The target is a ModE family transcriptional regulator from Pseudomonadota: MRVTVGDVIAIGPGKIALLEALDATGSITAAAKSLDMSYRRAWLLIDETNKALKEPAVATAAGGAKGGGSALTDSGRALVALYRQIEDSALAACKTDIKRLLKLLAS

The starting design is a 70-residue minibinder: PGELLALIKTDPGKPVYFIFDFPVPAKSVDTDLAKRMLSGSDRSVGFRVARVEQDRRRKILTVFAQALPQ

Predicted complex (target, then binder):
Amino acid sequence: MRVTVGDVIAIGPGKIALLEALDATGSITAAAKSLDMSYRRAWLLIDETNKALKEPAVATAAGGAKGGGSALTDSGRALVALYRQIEDSALAACKTDIKRLLKLLAS
Amino acid sequence: PGELLALIKTDPGKPVYFIFDFPVPAKSVDTDLAKRMLSGSDRSVGFRVARVEQDRRRKILTVFAQALPQ
Repeated sequence: MRVTVGDVIAIGPGKIALLEALDATGSITAAAKSLDMSYRRAWLLIDETNKALKEPAVATAAGGAKGGGSALTDSGRALVALYRQIEDSALAACKTDIKRLLKLLAS
Repeated sequence: PGELLALIKTDPGKPVYFIFDFPVPAKSVDTDLAKRMLSGSDRSVGFRVARVEQDRRRKILTVFAQALPQ
């Protein structure tokens, strides 16, 4: 699923996958590595995601010298949960009609 | 989808689309089928199926659902 505002993809599978990886690993570096992307690319996607939202999805923990990190905000977790719920609901709503169509086209 | 739209920055005059890719081996696809595929996705925000595209080689139906203003 992609969500666009004008010509810009505000939210998409790549951005959501990165947020999920960040939530699972606790680190942008580890999240980027798990998706086979550079750290710079991951940071650009996070920055783009935050700019597309009324509230940021990812926040940097305060505390620099004590090992700050990046984590999902409440808005970031809500975004991921809603994105997956909408995808699942759309697929579930169409499942019976898709199955009937596939039977008619199988020959 | 209305709750998701509440999180996103939108601009007046810029349309908002939800774009879904469905795996179907369809040679012809009825727009009524596409409308039914989207009818259960959100009851808080109205949607209009604005466009349906078919990729016959990849067997994918792409549905463009435009969010309607409240």

The site has two main parts. A target strand, R2 to V5, pairs with the binder's first strand. Beside it runs a mostly hydrophobic helical surface, from target A78 to L105, interrupted by charges such as D97. The structures and binding effects described here are all computed, not measured.

Each variant is compared with the baseline, the best design so far, and its mutations carry forward only if it ranks higher. Residues belong to the binder unless marked as the target's.

Problem: What would you expect from applying L5→Y and Y17→V together?

Solution: Expect roughly unchanged binding. Position 5, in the first helix, only grazes target K54 with either side chain. Position 17, in the first strand, keeps its backbone hydrogen bond to target T4. The starting design remains the baseline.

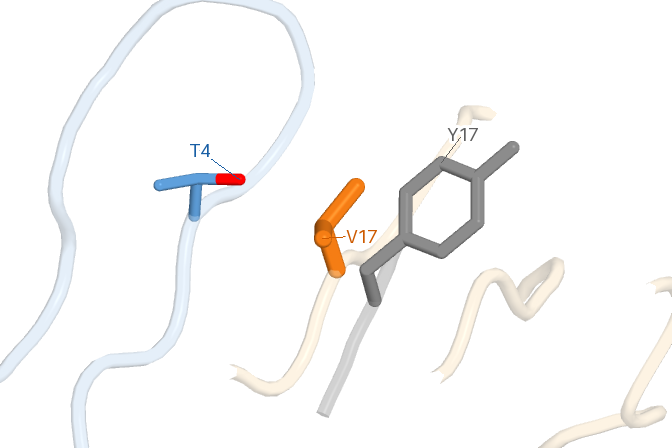
Y17→V beside target T4, with the old side chain in gray, the new one in orange and the target in blue. Here and below, any dashes link polar atoms that lie close in one sampled model; the text goes by what most predictions agree on, which may be fewer bonds.

Problem: If A6→Y and V16→T were the only differences, would predicted binding stay the same?

Solution: No, it is predicted to rise sharply, and this becomes the baseline. Position 6, in the first helix, keeps its backbone hydrogen bond to target K54, while strand position 16 still just brushes target V3, T4 and V5. Nearby, I8, K9 and I19 gain packing, but the contacts do not clearly explain the gain, and neither mutation can take sole credit.

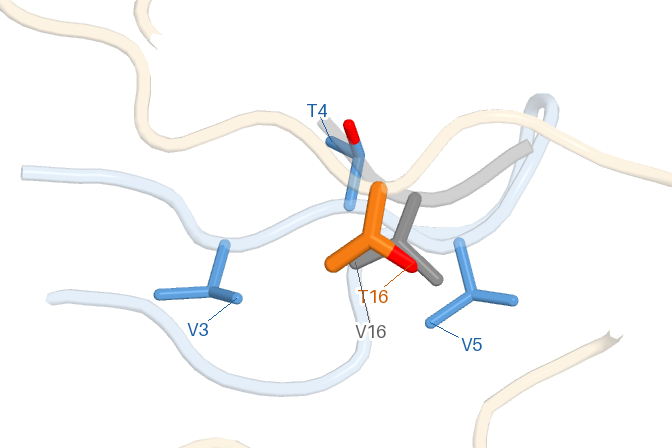
V16→T alongside target V3, T4 and V5.

Problem: How does S28→P alter recognition of the target?

Solution: Predicted recognition improves, so the proline is kept. This loop position hardly meets target L105 before or after, but its neighbour K27 now packs against L105 and hydrogen bonds to its backbone. Proline restricts the backbone, which may help position the loop.

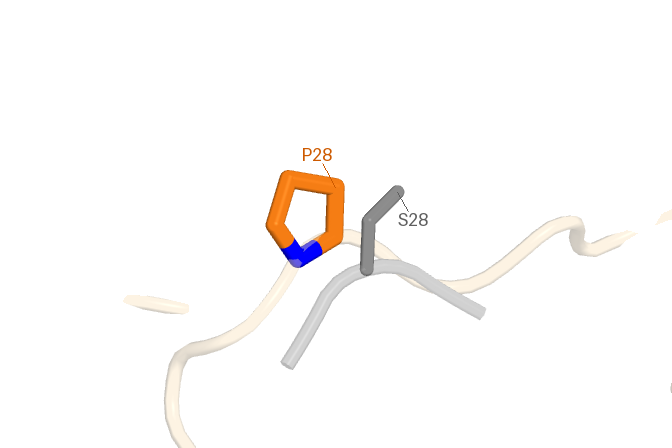
S28→P, with no target residue close enough to draw.

Problem: What should we expect from L4→D?

Solution: Expect much weaker binding. L4, in the first helix, rests against target L79 and I86, whereas aspartate only skims I86. P1 and E3 lose their packing too. A short, charged side chain is probably a poor match for this greasy patch.

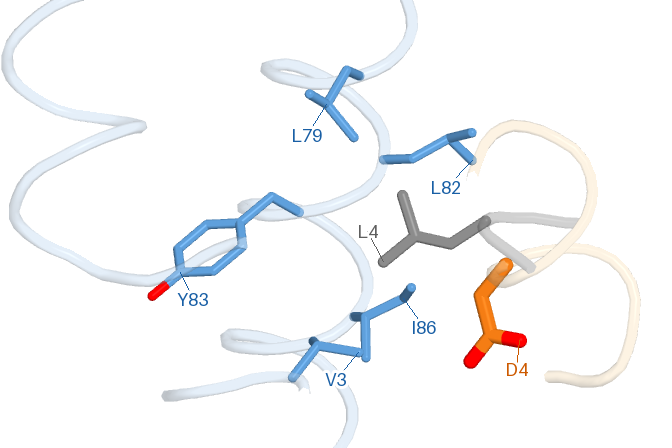
L4→D among target V3, L79, L82, Y83 and I86.

Problem: Would predicted binding stay the same with F18→M alone?

Solution: No, it is predicted to fall steeply. From the first strand, F18 reaches target M1, V3 and I86, bridging both parts of the site. Methionine keeps only M1. It is also hydrophobic, so the ring's size and shape seem to matter.

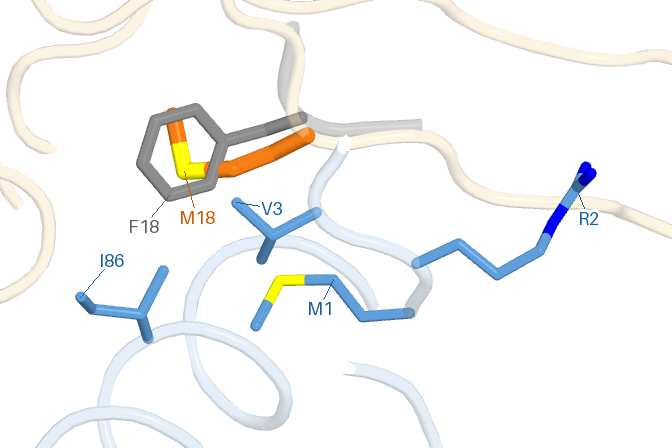
F18→M near target M1, R2, V3 and I86.

Problem: What does I8→Q do to recognition?

Solution: Modelled recognition becomes far worse. I8, in the loop after the first helix, packs against target I11. Glutamine meets target V5 instead, and P1, L4 and L7 each lose a contact. The nonpolar isoleucine may help anchor this whole end of the binder.

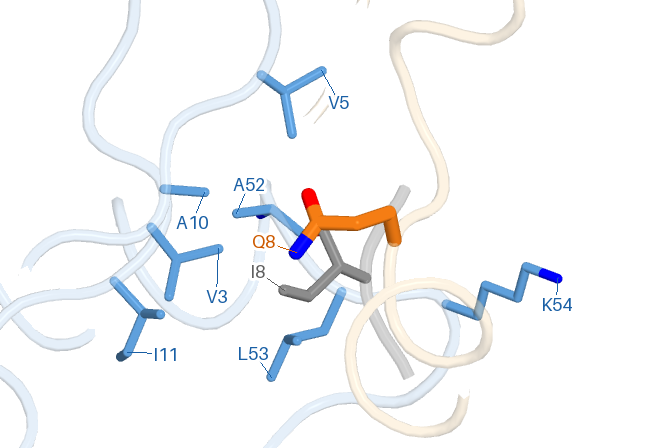
I8→Q with surrounding target residues, including V3, V5 and I11.

Problem: What would you expect if P28→K and Q66→E were combined?

Solution: Expect about the same binding, so the baseline stands. Lysine, like proline, scarcely reaches target L105, and position 66, in the third strand, has no lasting target contact in either form. Proline is apparently not the only residue that suits this loop.

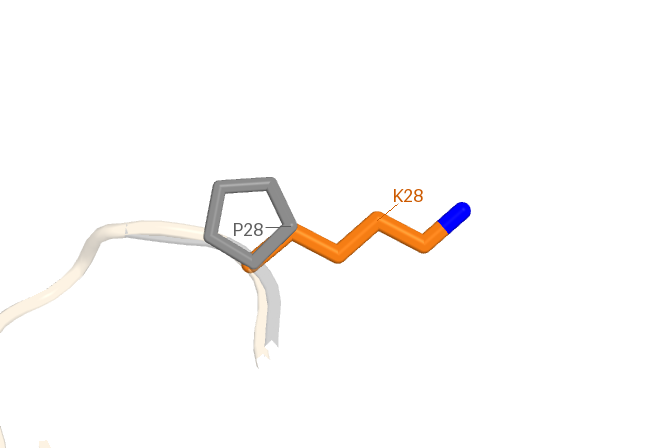
P28→K, with no target residue within drawing range.

Problem: If S41→W were the only change, would predicted binding be the same?

Solution: No, it is predicted to decrease. S41, in the second helix, touches target A93 and hydrogen bonds to target D97. Tryptophan spreads over target A90, A93 and C94 and bonds to the A90 backbone, but gives up the D97 bond. That loss, or the added bulk, may outweigh the new packing.

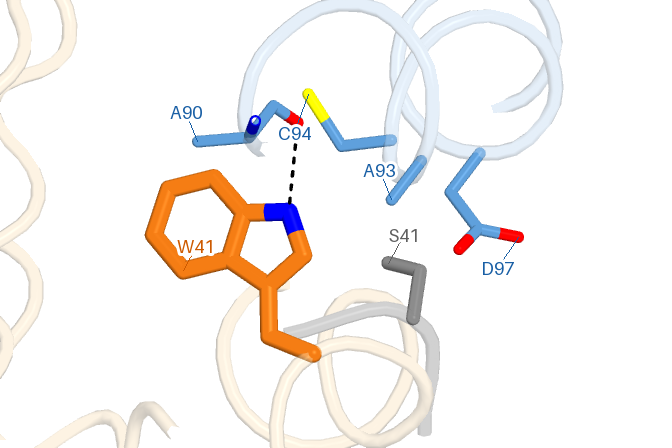
S41→W facing target A90, A93, C94 and D97.

Problem: How does Y17→V by itself affect recognition?

Solution: Predicted recognition worsens greatly. Y17 pairs through its backbone with target T4, while the valine variant cannot be placed reliably on the target. The same mutation is tolerated alongside L5→Y in the starting design, so the surrounding sequence may matter. The contacts do not explain the difference.

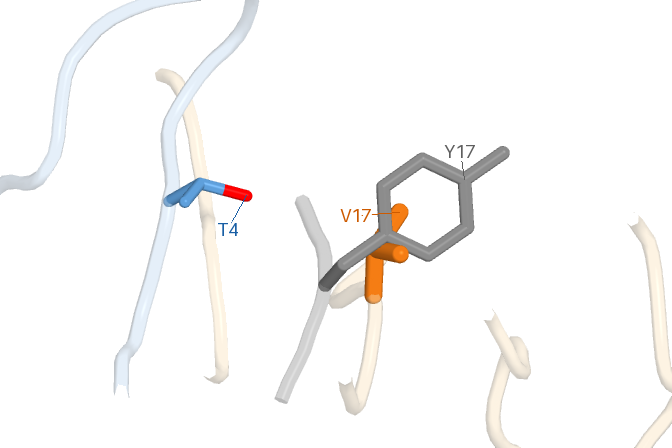
Y17→V near target T4, with the variant laid onto the baseline's pose.

Problem: What is the likely effect of V45→K?

Solution: Expect far weaker binding. V45, in the second helix, sits against target S89 and A93. Lysine finds no steady contact, and P1, L4 and K9 lose packing as well. These small target residues probably allow a close approach that suits a compact side chain better than a long, charged one.

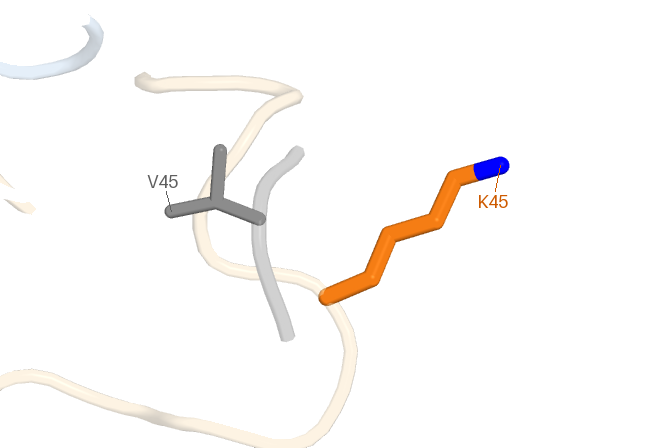
V45→K, with the old binder laid onto the new pose and no target residue near enough to draw.

Problem: Would F22→R leave predicted binding as it is?

Solution: No, computed binding drops sharply. F22, in the first strand, nestles among target L91, C94 and I98. With arginine, no trustworthy bound arrangement emerges. Burying a charge in this nonpolar patch is probably too costly.

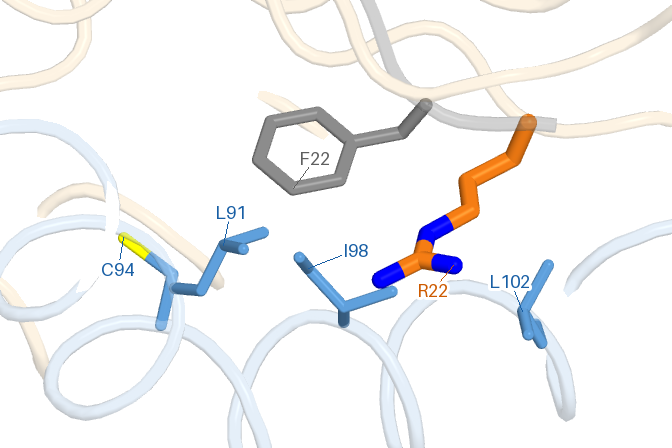
F22→R beside target L91, C94, I98 and L102.

Problem: How does recognition respond to D11→T?

Solution: Predicted recognition is essentially unchanged, and D11 stays. Both side chains make only glancing contact with target V5, suggesting that the charge at this loop position matters little.

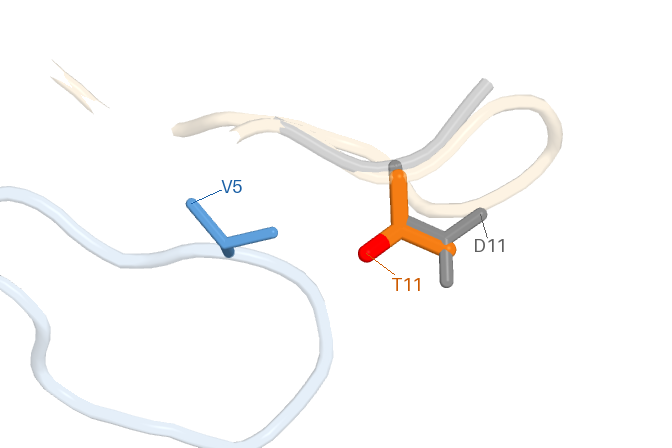
D11→T next to target V5.

Problem: What would you expect from D42→F?

Solution: Expect stronger binding, making this the new baseline. The aspartate, in the second helix, hardly reaches target C94, whereas phenylalanine packs against it. The loop holding V24 and P25 also gains contacts with target L105, while losing some others. Replacing a charge with a ring plausibly suits this hydrophobic surface.

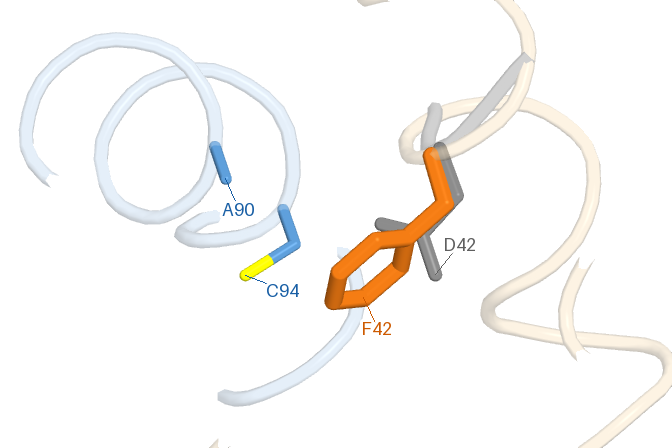
D42→F facing target A90 and C94.

Problem: With I19→F and A34→K together, would predicted binding stay the same?

Solution: No, it is predicted to weaken. Strand position 19 keeps its backbone bond to target R2 and its packing against R2 and T4. Helix position 34 still meets target L101, but F18 loses target I86. A bulkier neighbour for F18 or a charge beside L101 could be responsible, and this variant cannot separate them.

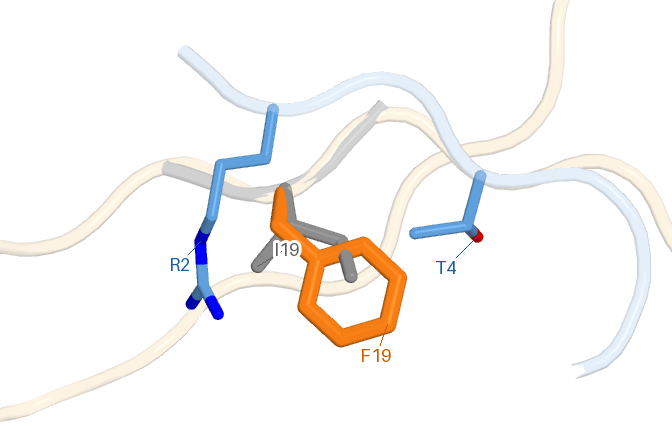
I19→F alongside target R2 and T4.

Problem: How do Y17→F and P28→R alter recognition?

Solution: Modelled recognition stays about level, and neither is kept. Phenylalanine preserves the backbone bond to target T4, so the tyrosine hydroxyl looks dispensable. Arginine, like proline and lysine at position 28, only grazes target L105.

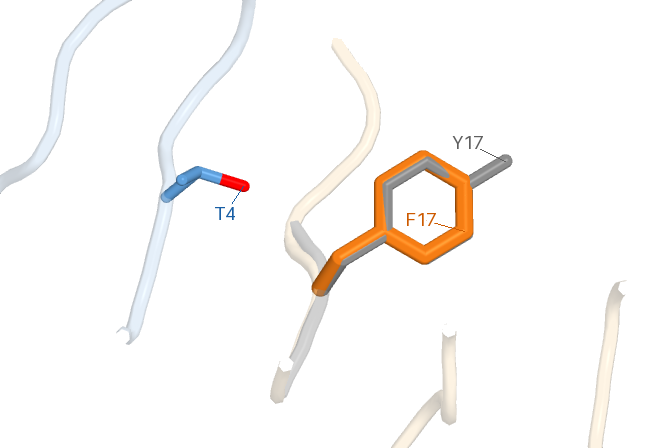
Y17→F beside target T4.

Problem: What should we expect from K14→Q with Y17→N?

Solution: Expect little change in binding, leaving the baseline in place. Loop position 14 still lies against target G6, and asparagine maintains the backbone bond to target T4. Position 17 apparently needs no ring, so losing one is unlikely to explain the result for valine alone.

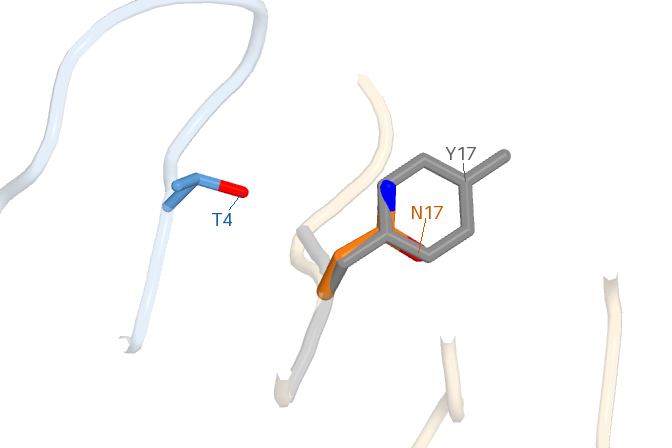
Y17→N beside target T4.

Problem: If F20→R and F22→A were the only differences, would predicted binding remain the same?

Solution: No, it is predicted to be far weaker. In the baseline's first strand, F20 lies against target M1 and A90, and F22 against target L91, C94 and I98. The variant has no dependable placement on the target. Trading two rings for a charge and a methyl group probably strips much of the hydrophobic centre from the interface, though the share due to each mutation is unknown.

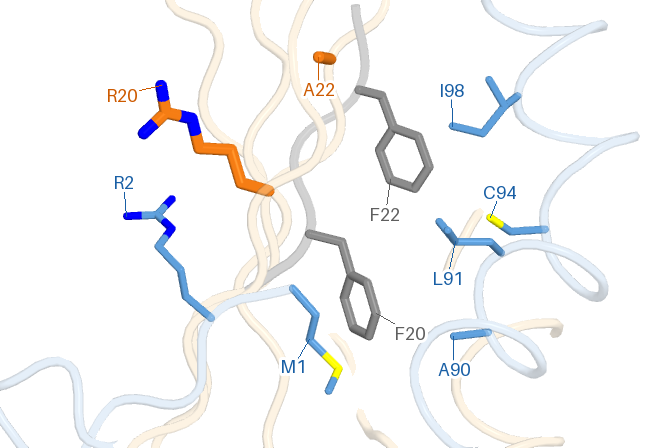
F20→R and F22→A near target M1, R2, A90, L91, C94 and I98, with the variant laid onto the baseline's pose.

Problem: How does K14→Q on its own alter recognition?

Solution: Predicted recognition is about the same, and K14 stays. Either side chain rests on target G6, so the charge seems unimportant at this loop position. This also suggests that K14→Q is not masking a penalty from Y17→N when the two are combined.

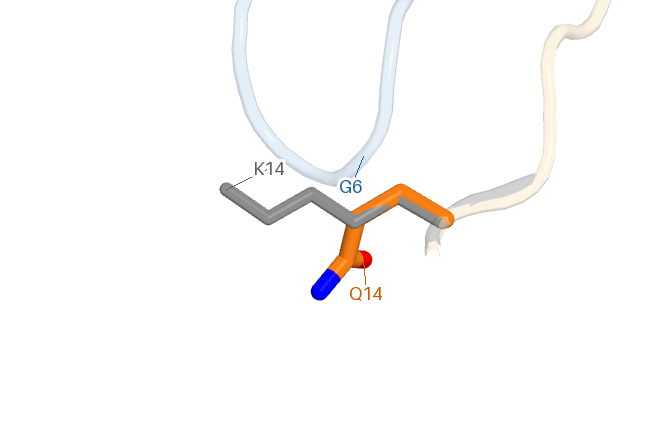
K14→Q next to target G6.

The best design overall carries A6→Y, V16→T, S28→P and D42→F. It is predicted to bind far better than the starting design, and its interface is modelled with confidence.

Its sequence is: PGELLYLIKTDPGKPTYFIFDFPVPAKPVDTDLAKRMLSGSFRSVGFRVARVEQDRRRKILTVFAQALPQ

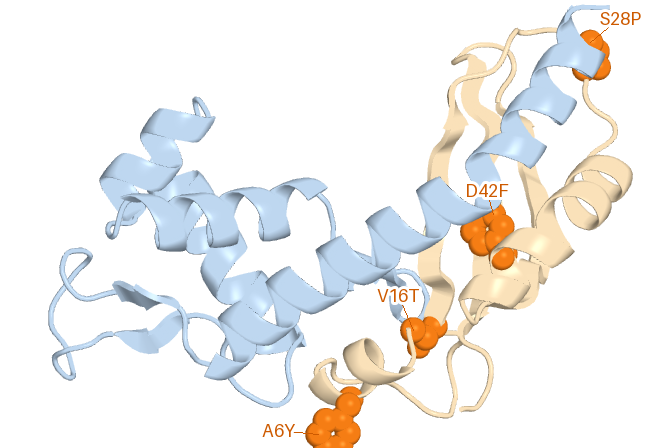
The whole final complex, with the target in pale blue, the binder in pale orange and the side chains that differ from the start as orange spheres.

So what does this target want from a binder? The predictions favor a strand that pairs with target R2 and T4 through the backbone of positions 19 and 17, while presenting large hydrophobic rings at 18, 20 and 22. F18 bridges the target's strand and helix, and even methionine is a poor substitute. F22 covers target L91, C94 and I98. F20 looks similarly useful, although it is never changed alone.

Around that centre, the models favor nonpolar side chains at L4 and I8, facing target L79, I86 and I11. Along the second helix, they prefer a small residue at 41 that can hydrogen bond to target D97, a hydrophobic ring at 42 against target C94, and a compact nonpolar residue at 45. Y6 and T16 are best kept as a pair, since their effects are not separated. Proline outranks serine at 28, where lysine and arginine also appear acceptable.

Loop positions 11 and 14 look tolerant of other polar residues. Position 17 accepts phenylalanine or asparagine in the combinations tried, but valine is a risk. Above all, the predictions argue against charged or polar side chains at the hydrophobic anchors 4, 8, 22 and 45, and against assuming that a bulkier residue, such as tryptophan at 41, helps just because it touches more of the target.